The binder covers a largely hydrophobic patch on a DUF2384 domain-containing protein from Burkholderia. Aromatic and aliphatic side chains from the target's helices form this surface, with a lysine at one edge and the C-terminal tail at another.

Target sequence: MIRLEQYYAGDDVWKNFSDLFAKFKDFPEVRDLAKALNGHLDLAYTIYWVAGPTSAQKWISSNVPALDNISPIDCTDDPELIKRLRECLMRMPS

Starting minibinder, 64 residues: DDEVFEELKKKNPEFLKEFEKVVEETGGDAKEIIKELDKMYEKTDDPMIRMLISMLKNMAKKYL

Here is the predicted structure of the unmutated complex.
């Protein structure tokens, strides 16, 4: 199984991508997502848009095949799993 | 949502020139536009361009 963190091109690429969604940072739904994601606000506002405003809360608790069947929440305490989650988000259809 | 799409277009003017050529060459045919967008998707590693392609495909699918 190919793990997505192997394709991660760096934090600058992530910042440029996630900054597209930074305008949502003050939405209450995004702040709630950030709490569930251990304070990772950039993951929260990116997930809000990419997974969808109504689906995001369920998605972060769900086991995701592209993450090797762990949840986005499970990724947030491990720097390598954060890279996996970031790469997953950058590859998801919109 | 319209704001994200507009920012993607603003940041990727060379891709937009290429997409305009695709629309012109296909005569605006949604099926052919989608086929060409799939080819462009395979050629790029840029996540902004991939997102822009995905949004354009979704728009084209409404005209199938």
């Amino acid at each position: 199984m190919i793990r997505l963190e192997q394709y991660y091109a760096g934090d600058d690429v992530w910042k440029n991508f996630s900054d597209l969604f930074a305008k949502f940072k003050d939405f209450p739904e995004v702040r709630d997502l950030a709490k569930a994601l251990n304070g990772h606000l950039d993951l929260a506002y990116t997930i809000y848009w990419v997974a969808g405003p109504t689906s995001a809360q369920k998605w972060i608790s769900s086991n995701v095949p592209a993450l090797d069947n762990i949840s986005p929440i499970d990724c947030t305490d491990d720097p390598e799993l954060i890279k996996r989650l970031r790469e997953c988000l950058m590859r998801m259809p919109s | 949502d319209d704001e994200v799409f507009e920012e993607l277009k603003k940041k990727n003017p060379e891709f937009l020139k290429e997409f305009e050529k695709v629309v012109e060459e296909t005569g605006g045919d949604a099926k052919e536009i989608i086929k060409e967008l799939d080819k462009m998707y395979e050629k790029t590693d840029d996540p902004m361009i991939r997102m822009l392609i995905s949004m354009l495909k979704n728009m084209a699918k409404k005209y199938l």

Near the binder's N-terminus, D1, E3, V4, E7 and L8 meet target L20, F21, K23 and W49. On binder helix 4, P47, M48 and M51 cover target V13, N16, F17, L20, F21 and M90. All structures and binding effects described here are computed rather than measured. Each variant is compared with the parent sequence, the best design up to that point, and every change is made in the binder.

## Variant 1: Y41K

Y41, on helix 3, only grazes target R91. What happens with lysine in its place?

Prediction: The change destabilizes the complex and is dropped. K41 hydrogen-bonds to the backbone of target P93 and S94, and binder M51, S54 and K57 also gain contacts with this tail, while N58 loses its hydrogen bond. These contacts do not readily explain the setback.

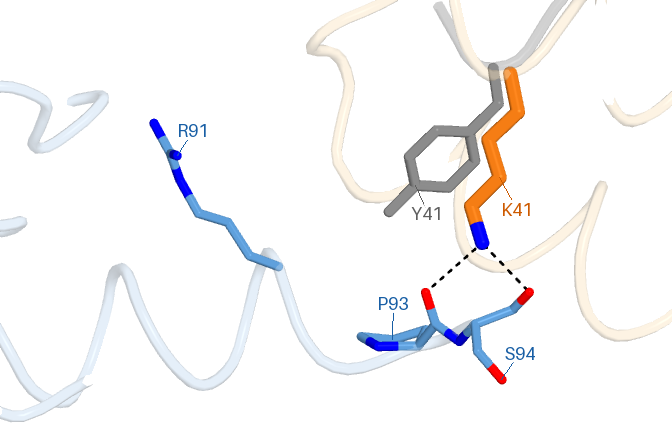
Y41K beside target R91, P93 and S94, with the old side chain gray, the new one orange and target residues blue. Each close-up shows one of several predicted models, with close polar atoms joined by dashes; the text counts only contacts that most of the models share.

## Variant 2: P47L+M51S+N58S

On helix 4, P47 rests against target V13, F17 and M90, M51 meets target F17 and F21, and N58 hydrogen-bonds to the target S94 backbone. How do leucine and two serines compare?

Prediction: They strongly destabilize the complex, and no reliable binding mode emerges. Serine may be too small and polar to cover the target's phenylalanines, though the changes cannot be separated.

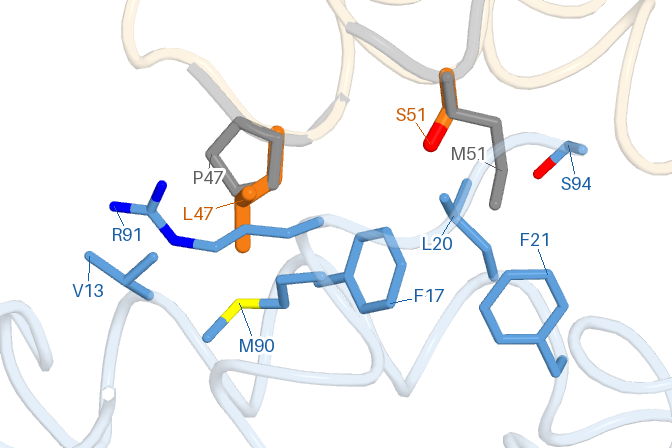
M51S and P47L overlaid on the parent's pose, near target V13, F17, F21 and M90.

## Variant 3: P47W+R50E+M51L

P47 and M51 both touch target F17, while R50 sits near the like charge of target R91. What follows from reversing that charge and replacing both nonpolar residues?

Prediction: A large destabilization is expected, with the binder's placement uncertain. Glutamate should relieve the repulsion, so a plausible culprit is tryptophan, which needs much more room than proline.

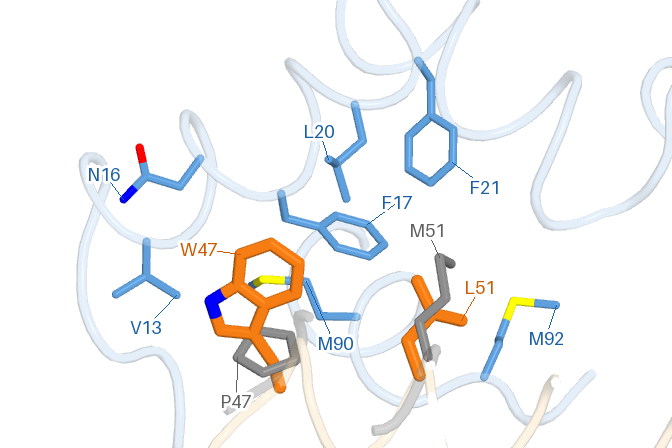
P47W and M51L with target V13, F17, F21 and M90.

## Variant 4: E7P

E7, within helix 1, lies against target L20. Can proline take its place?

Prediction: This change alone greatly destabilizes the complex and leaves no dependable pose. Proline lacks the amide hydrogen used in helical hydrogen bonds, so it probably distorts a helix that carries several interface residues.

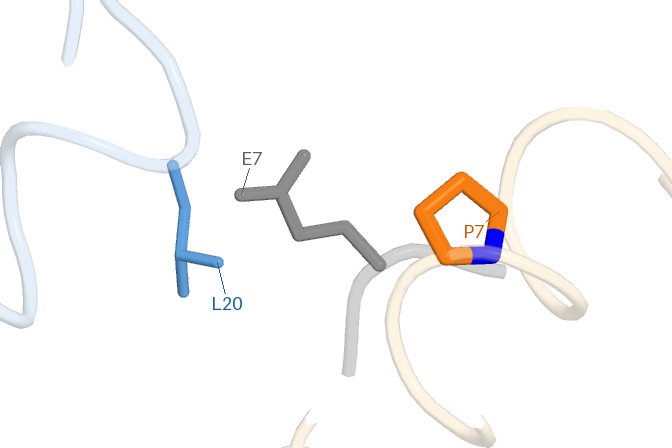
E7P laid onto the parent's pose beside target L20.

## Variant 5: D1M+M48L+M51F

The terminal D1 touches target W49, M48 meets target N16 and L20, and M51 covers target F17 and F21. How does a more hydrophobic set fare?

Prediction: The complex is destabilized. L48 adds target F17, and F51 extends to target L20, W49 and S94, but M1 makes no lasting contact and P47 loses target F17. The rigid ring may displace neighboring packing, or the aspartate may be missed.

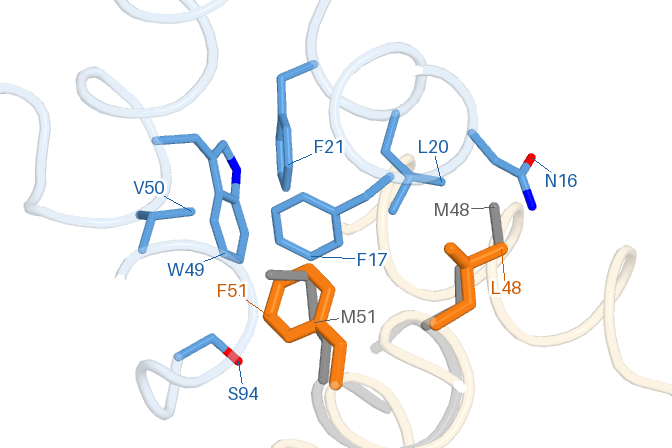
M51F and M48L among target N16, F17, L20, F21 and W49.

## Variant 6: V4I

V4, on helix 1, sits against target F21 and W49. What does an extra carbon do?

Prediction: Isoleucine stabilizes the complex, and V4I joins the parent sequence. I4 keeps both aromatic partners and reaches target K23, while binder S54 now meets target S94. Isoleucine probably fills more space while preserving valine's branching next to the backbone.

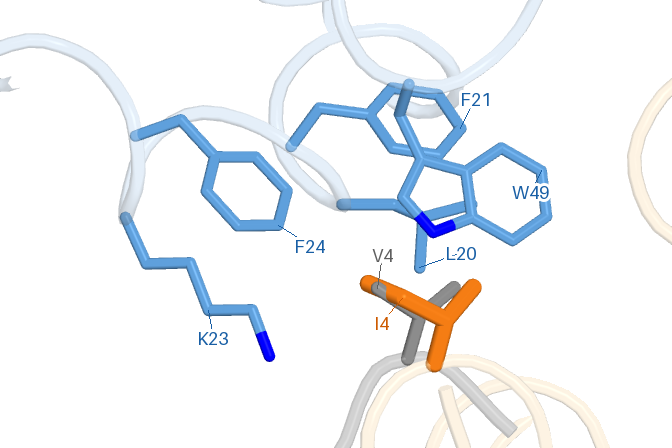
V4I with target L20, F21, K23, F24 and W49.

## Variant 7: E3H+S54L+N58Q

E3, on helix 1, forms a salt bridge with target K23, while S54 and N58 on helix 4 contact target S94. What if all three are replaced?

Prediction: Modelled stability falls sharply, and the binder has no well-defined position. Mostly neutral histidine would forfeit the charge pair, and larger side chains could crowd the tail.

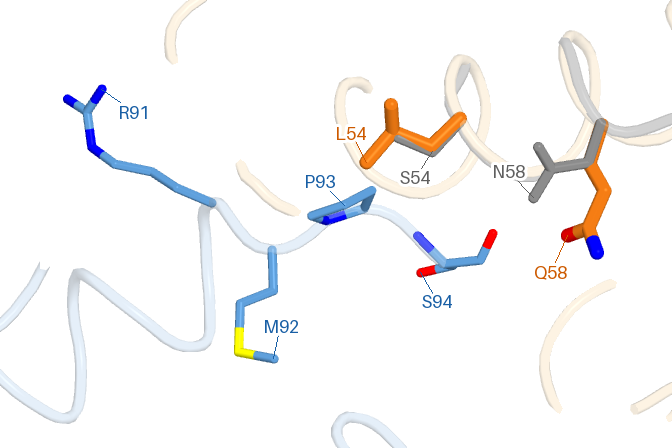
S54L and N58Q superimposed on the parent's pose, with target R91, M92, P93 and S94.

## Variant 8: E3M

E3 both lies along target K23 and pairs with its charge. How does methionine serve here?

Prediction: It destabilizes the complex. M3 still touches target K23 but cannot form the salt bridge, which suggests that the negative charge contributes something beyond packing.

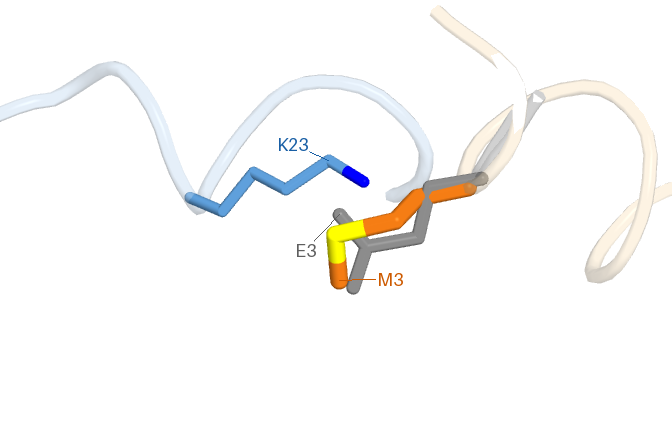
E3M next to target K23.

## Variant 9: K11R+E20S+N58F

K11 on helix 1 brushes target L20, E20 on helix 2 has no regular partner in the target, and N58 bonds to the target S94 backbone. What does changing them together do?

Prediction: The combination is strongly destabilizing, with no trustworthy bound arrangement. Phenylalanine is bulky and its side chain cannot replace asparagine's hydrogen bond, but the other changes may share the blame.

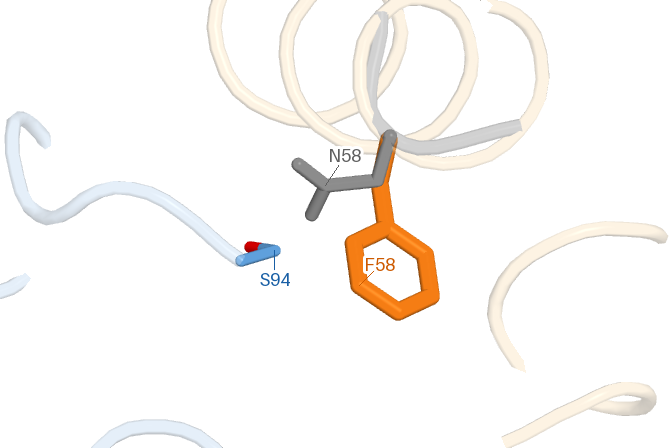
N58F placed on the parent's pose near target S94.

## Variant 10: L8F+P47R+R50L

L8 on helix 1 contacts target L20, P47 nestles against target V13, F17 and M90, and R50 lies near target R91. How does the interface respond to this redistribution of bulk and charge?

Prediction: The complex is greatly destabilized, and its geometry is unresolved. Putting a long, charged arginine on a nonpolar patch probably costs more than removing the repulsion at position 50 returns. L8F could also contribute.

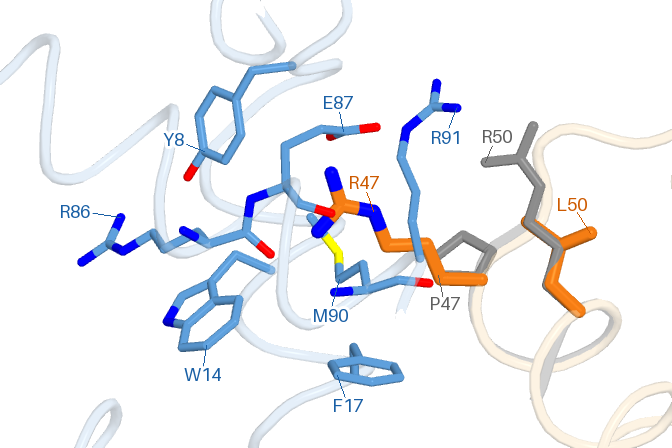
P47R and R50L overlaid on the parent's pose, with target W14, F17, E87, M90 and R91.

## Variant 11: L8I+S54Y+N58H

L8 touches target L20, and S54 and N58 meet target S94. What comes of a leucine isomer and two rings?

Prediction: A steep loss of stability is computed, without a credible pose. The rings may crowd the tail, and isoleucine's different branching may suit position 8 less well.

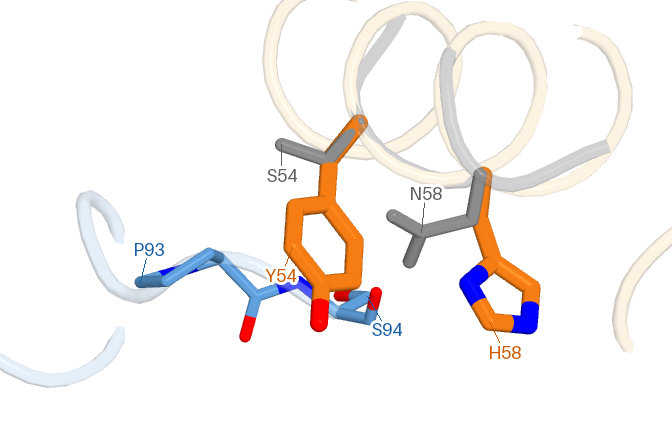
S54Y and N58H laid onto the parent's pose beside target P93 and S94.

## Variant 12: I4L

I4 contacts target F21, K23 and W49. Does moving its branch point matter?

Prediction: Leucine strongly destabilizes the complex. L4 keeps the aromatic contacts but trades target K23 for L20, and binder S54 and N58 both lose target S94. Since the two side chains are the same size, shape appears to govern how the binder sits.

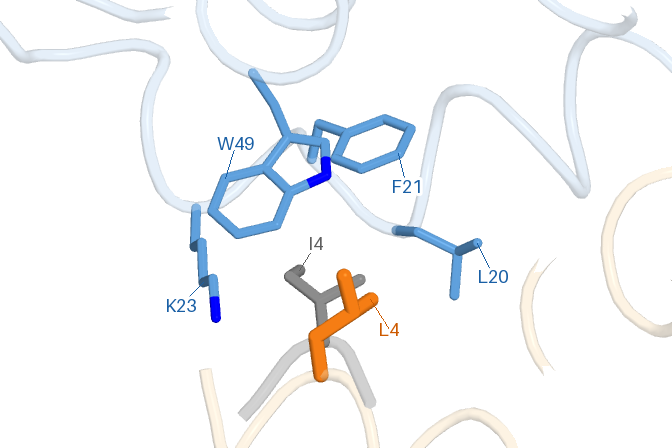
I4L among target L20, F21, K23 and W49.

## Variant 13: Y41K+M51L+K62A

Y41 skims target R91, M51 covers target F17 and F21, and K62 on helix 4 makes no sustained target contact. What is the joint effect of these changes?

Prediction: Together they stabilize the complex, and all enter the parent sequence. L51 keeps both phenylalanines and adds target W49 and P93. K41 and K57 hydrogen-bond to the tail's backbone, N58 loses its bond, R50 is no longer close to target R91, and A62 stays free of the target.

Broader packing by leucine is a plausible reason, given that Y41K alone is predicted to destabilize the starting complex. However, neither M51L nor K62A is tested alone.

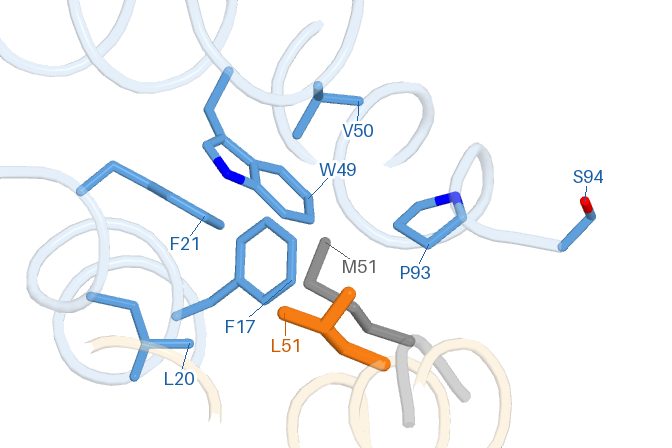
M51L with target F17, F21, W49 and P93.

## Variant 14: L8Q

L8 leans on target L20. Can a polar side chain of similar size do that job?

Prediction: Glutamine is severely destabilizing, and no convincing pose remains. The leucine pair probably forms a hydrophobic seal, where an amide would shed water without finding hydrogen-bond partners.

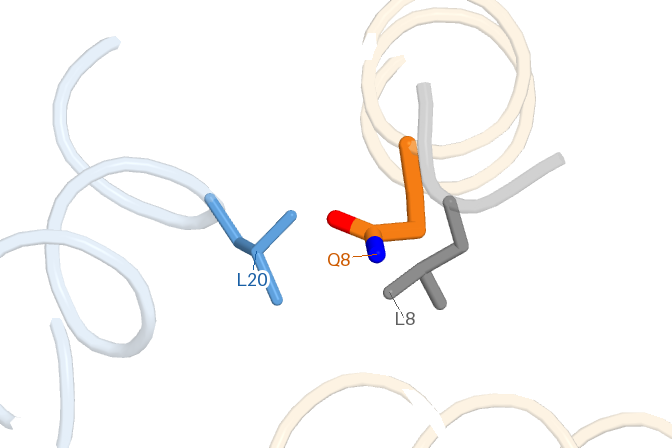
L8Q beside target L20.

## Variant 15: K35R

K35, on helix 3, has no persistent contact with the target. What does arginine do there?

Prediction: Stability is essentially unchanged, and the parent sequence keeps lysine. R35 also stays off the target, so a swap that preserves charge probably has little to alter.

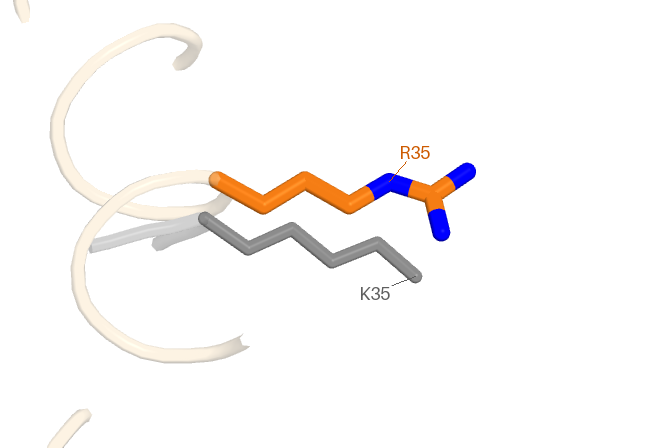
K35R, with no target residue near enough to be drawn.

## Variant 16: E6Q+N12F+K61R

E6 on helix 1, N12 in the following loop and K61 on helix 4 all lack steady target contacts. How does replacing them affect binding?

Prediction: The set is expected to stabilize the complex and is carried forward. R61 just reaches target S94, while Q6 and F12 remain off the interface. Binder M48 gains target F17 and M55 gains target W49, although K41 loses its bonds to the tail. The benefit may be indirect, through the seating of helix 4, and cannot be assigned to one change.

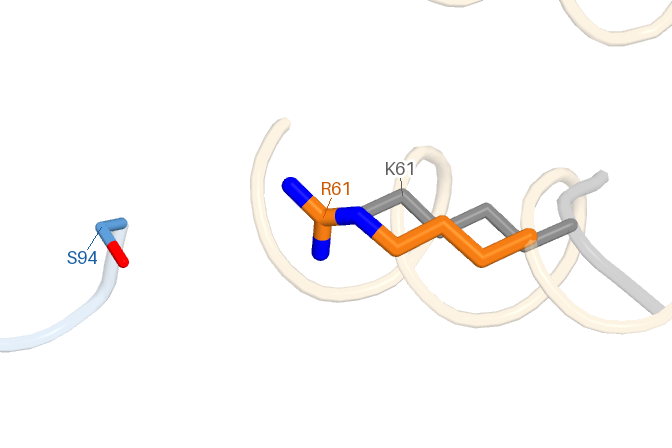
K61R near target S94.

## Variant 17: E3I+P47V+K57R

E3 pairs with target K23, P47 meets target V13, F17 and M90, and K57 on helix 4 bonds to the target S94 backbone. How do isoleucine, valine and arginine compare?

Prediction: They destabilize the complex by a wide margin. I3 touches target K23 without a charge pair, V47 misses target V13, and R57 lets go of the tail. Binder D1 also loses a salt bridge to target K23. New contacts, including a bridge from E7 to that lysine and a backbone bond from S54 to target P93, apparently fail to compensate.

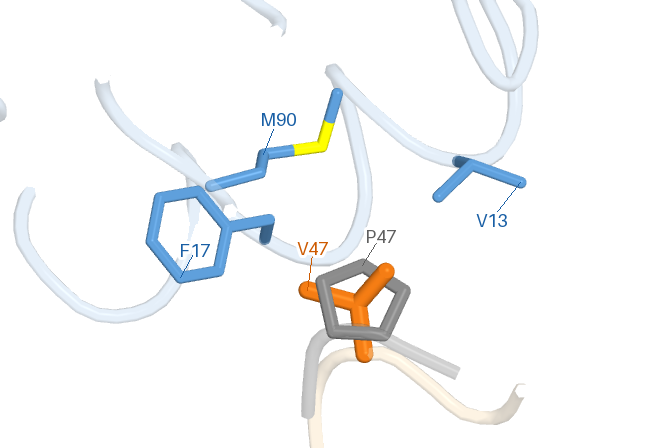
P47V with target V13, F17 and M90.

## Variant 18: D1N+E3Q+L51G

D1 and E3 form salt bridges with target K23, and L51 contacts target F17, F21, W49 and P93. What happens with two amides and a glycine?

Prediction: The complex becomes far less stable, and the binder cannot be placed with confidence. The amides remove the charge pairing, while glycine probably leaves a cavity and loosens helix 4.

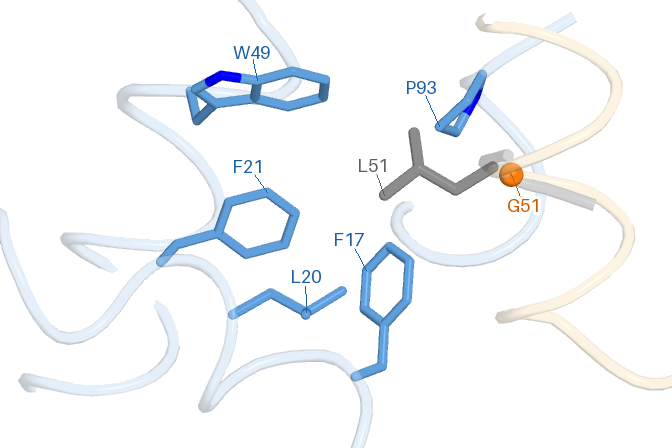
L51G overlaid on the parent's pose, among target F17, L20, F21, W49 and P93.

## What the predictions favor

The best design is variant 16, which carries V4I+E6Q+N12F+Y41K+M51L+K61R+K62A. It is predicted to form a far more stable complex than the starting binder, with a confidently modelled interface.

Final sequence: DDEIFQELKKKFPEFLKEFEKVVEETGGDAKEIIKELDKMKEKTDDPMIRLLISMLKNMARAYL

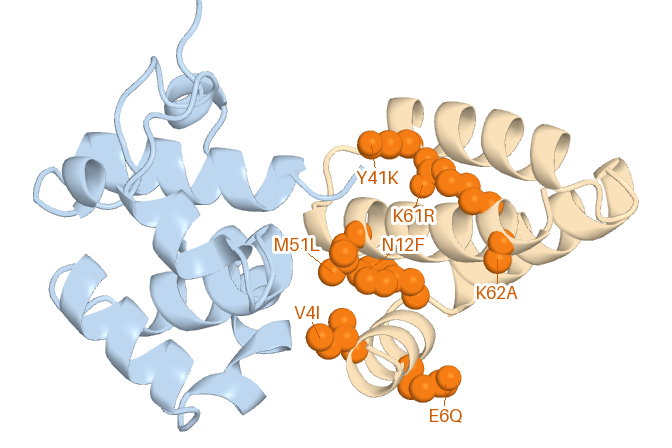
The whole final complex, with the target pale blue, the binder pale orange and side chains that differ from the start as orange spheres.

The predictions favor a closely fitted hydrophobic center. On binder helix 1, that means isoleucine at position 4 against target F21, K23 and W49, and leucine at 8 against target L20. On helix 4, it means proline at 47 against target V13, F17 and M90, and leucine at 51 across the target's aromatic rings, supported by M48 and M55. The evidence for positions 47 and 51 comes only from combined changes.

At the edges, the predictions favor polar partners: acidic residues at binder positions 1 and 3 for target K23, with the clearest case at 3, and hydrogen-bond donors such as S54 and K57 for the target S94 backbone. The bonds from binder K41 and N58 appear dispensable.

Single changes argue against methionine at binder position 3, leucine at 4, proline at 7 and glutamine at 8. Combined changes suggest also avoiding replacement of P47, very small residues at 51, and bulky ones at 54 and 58 beside the target's tail.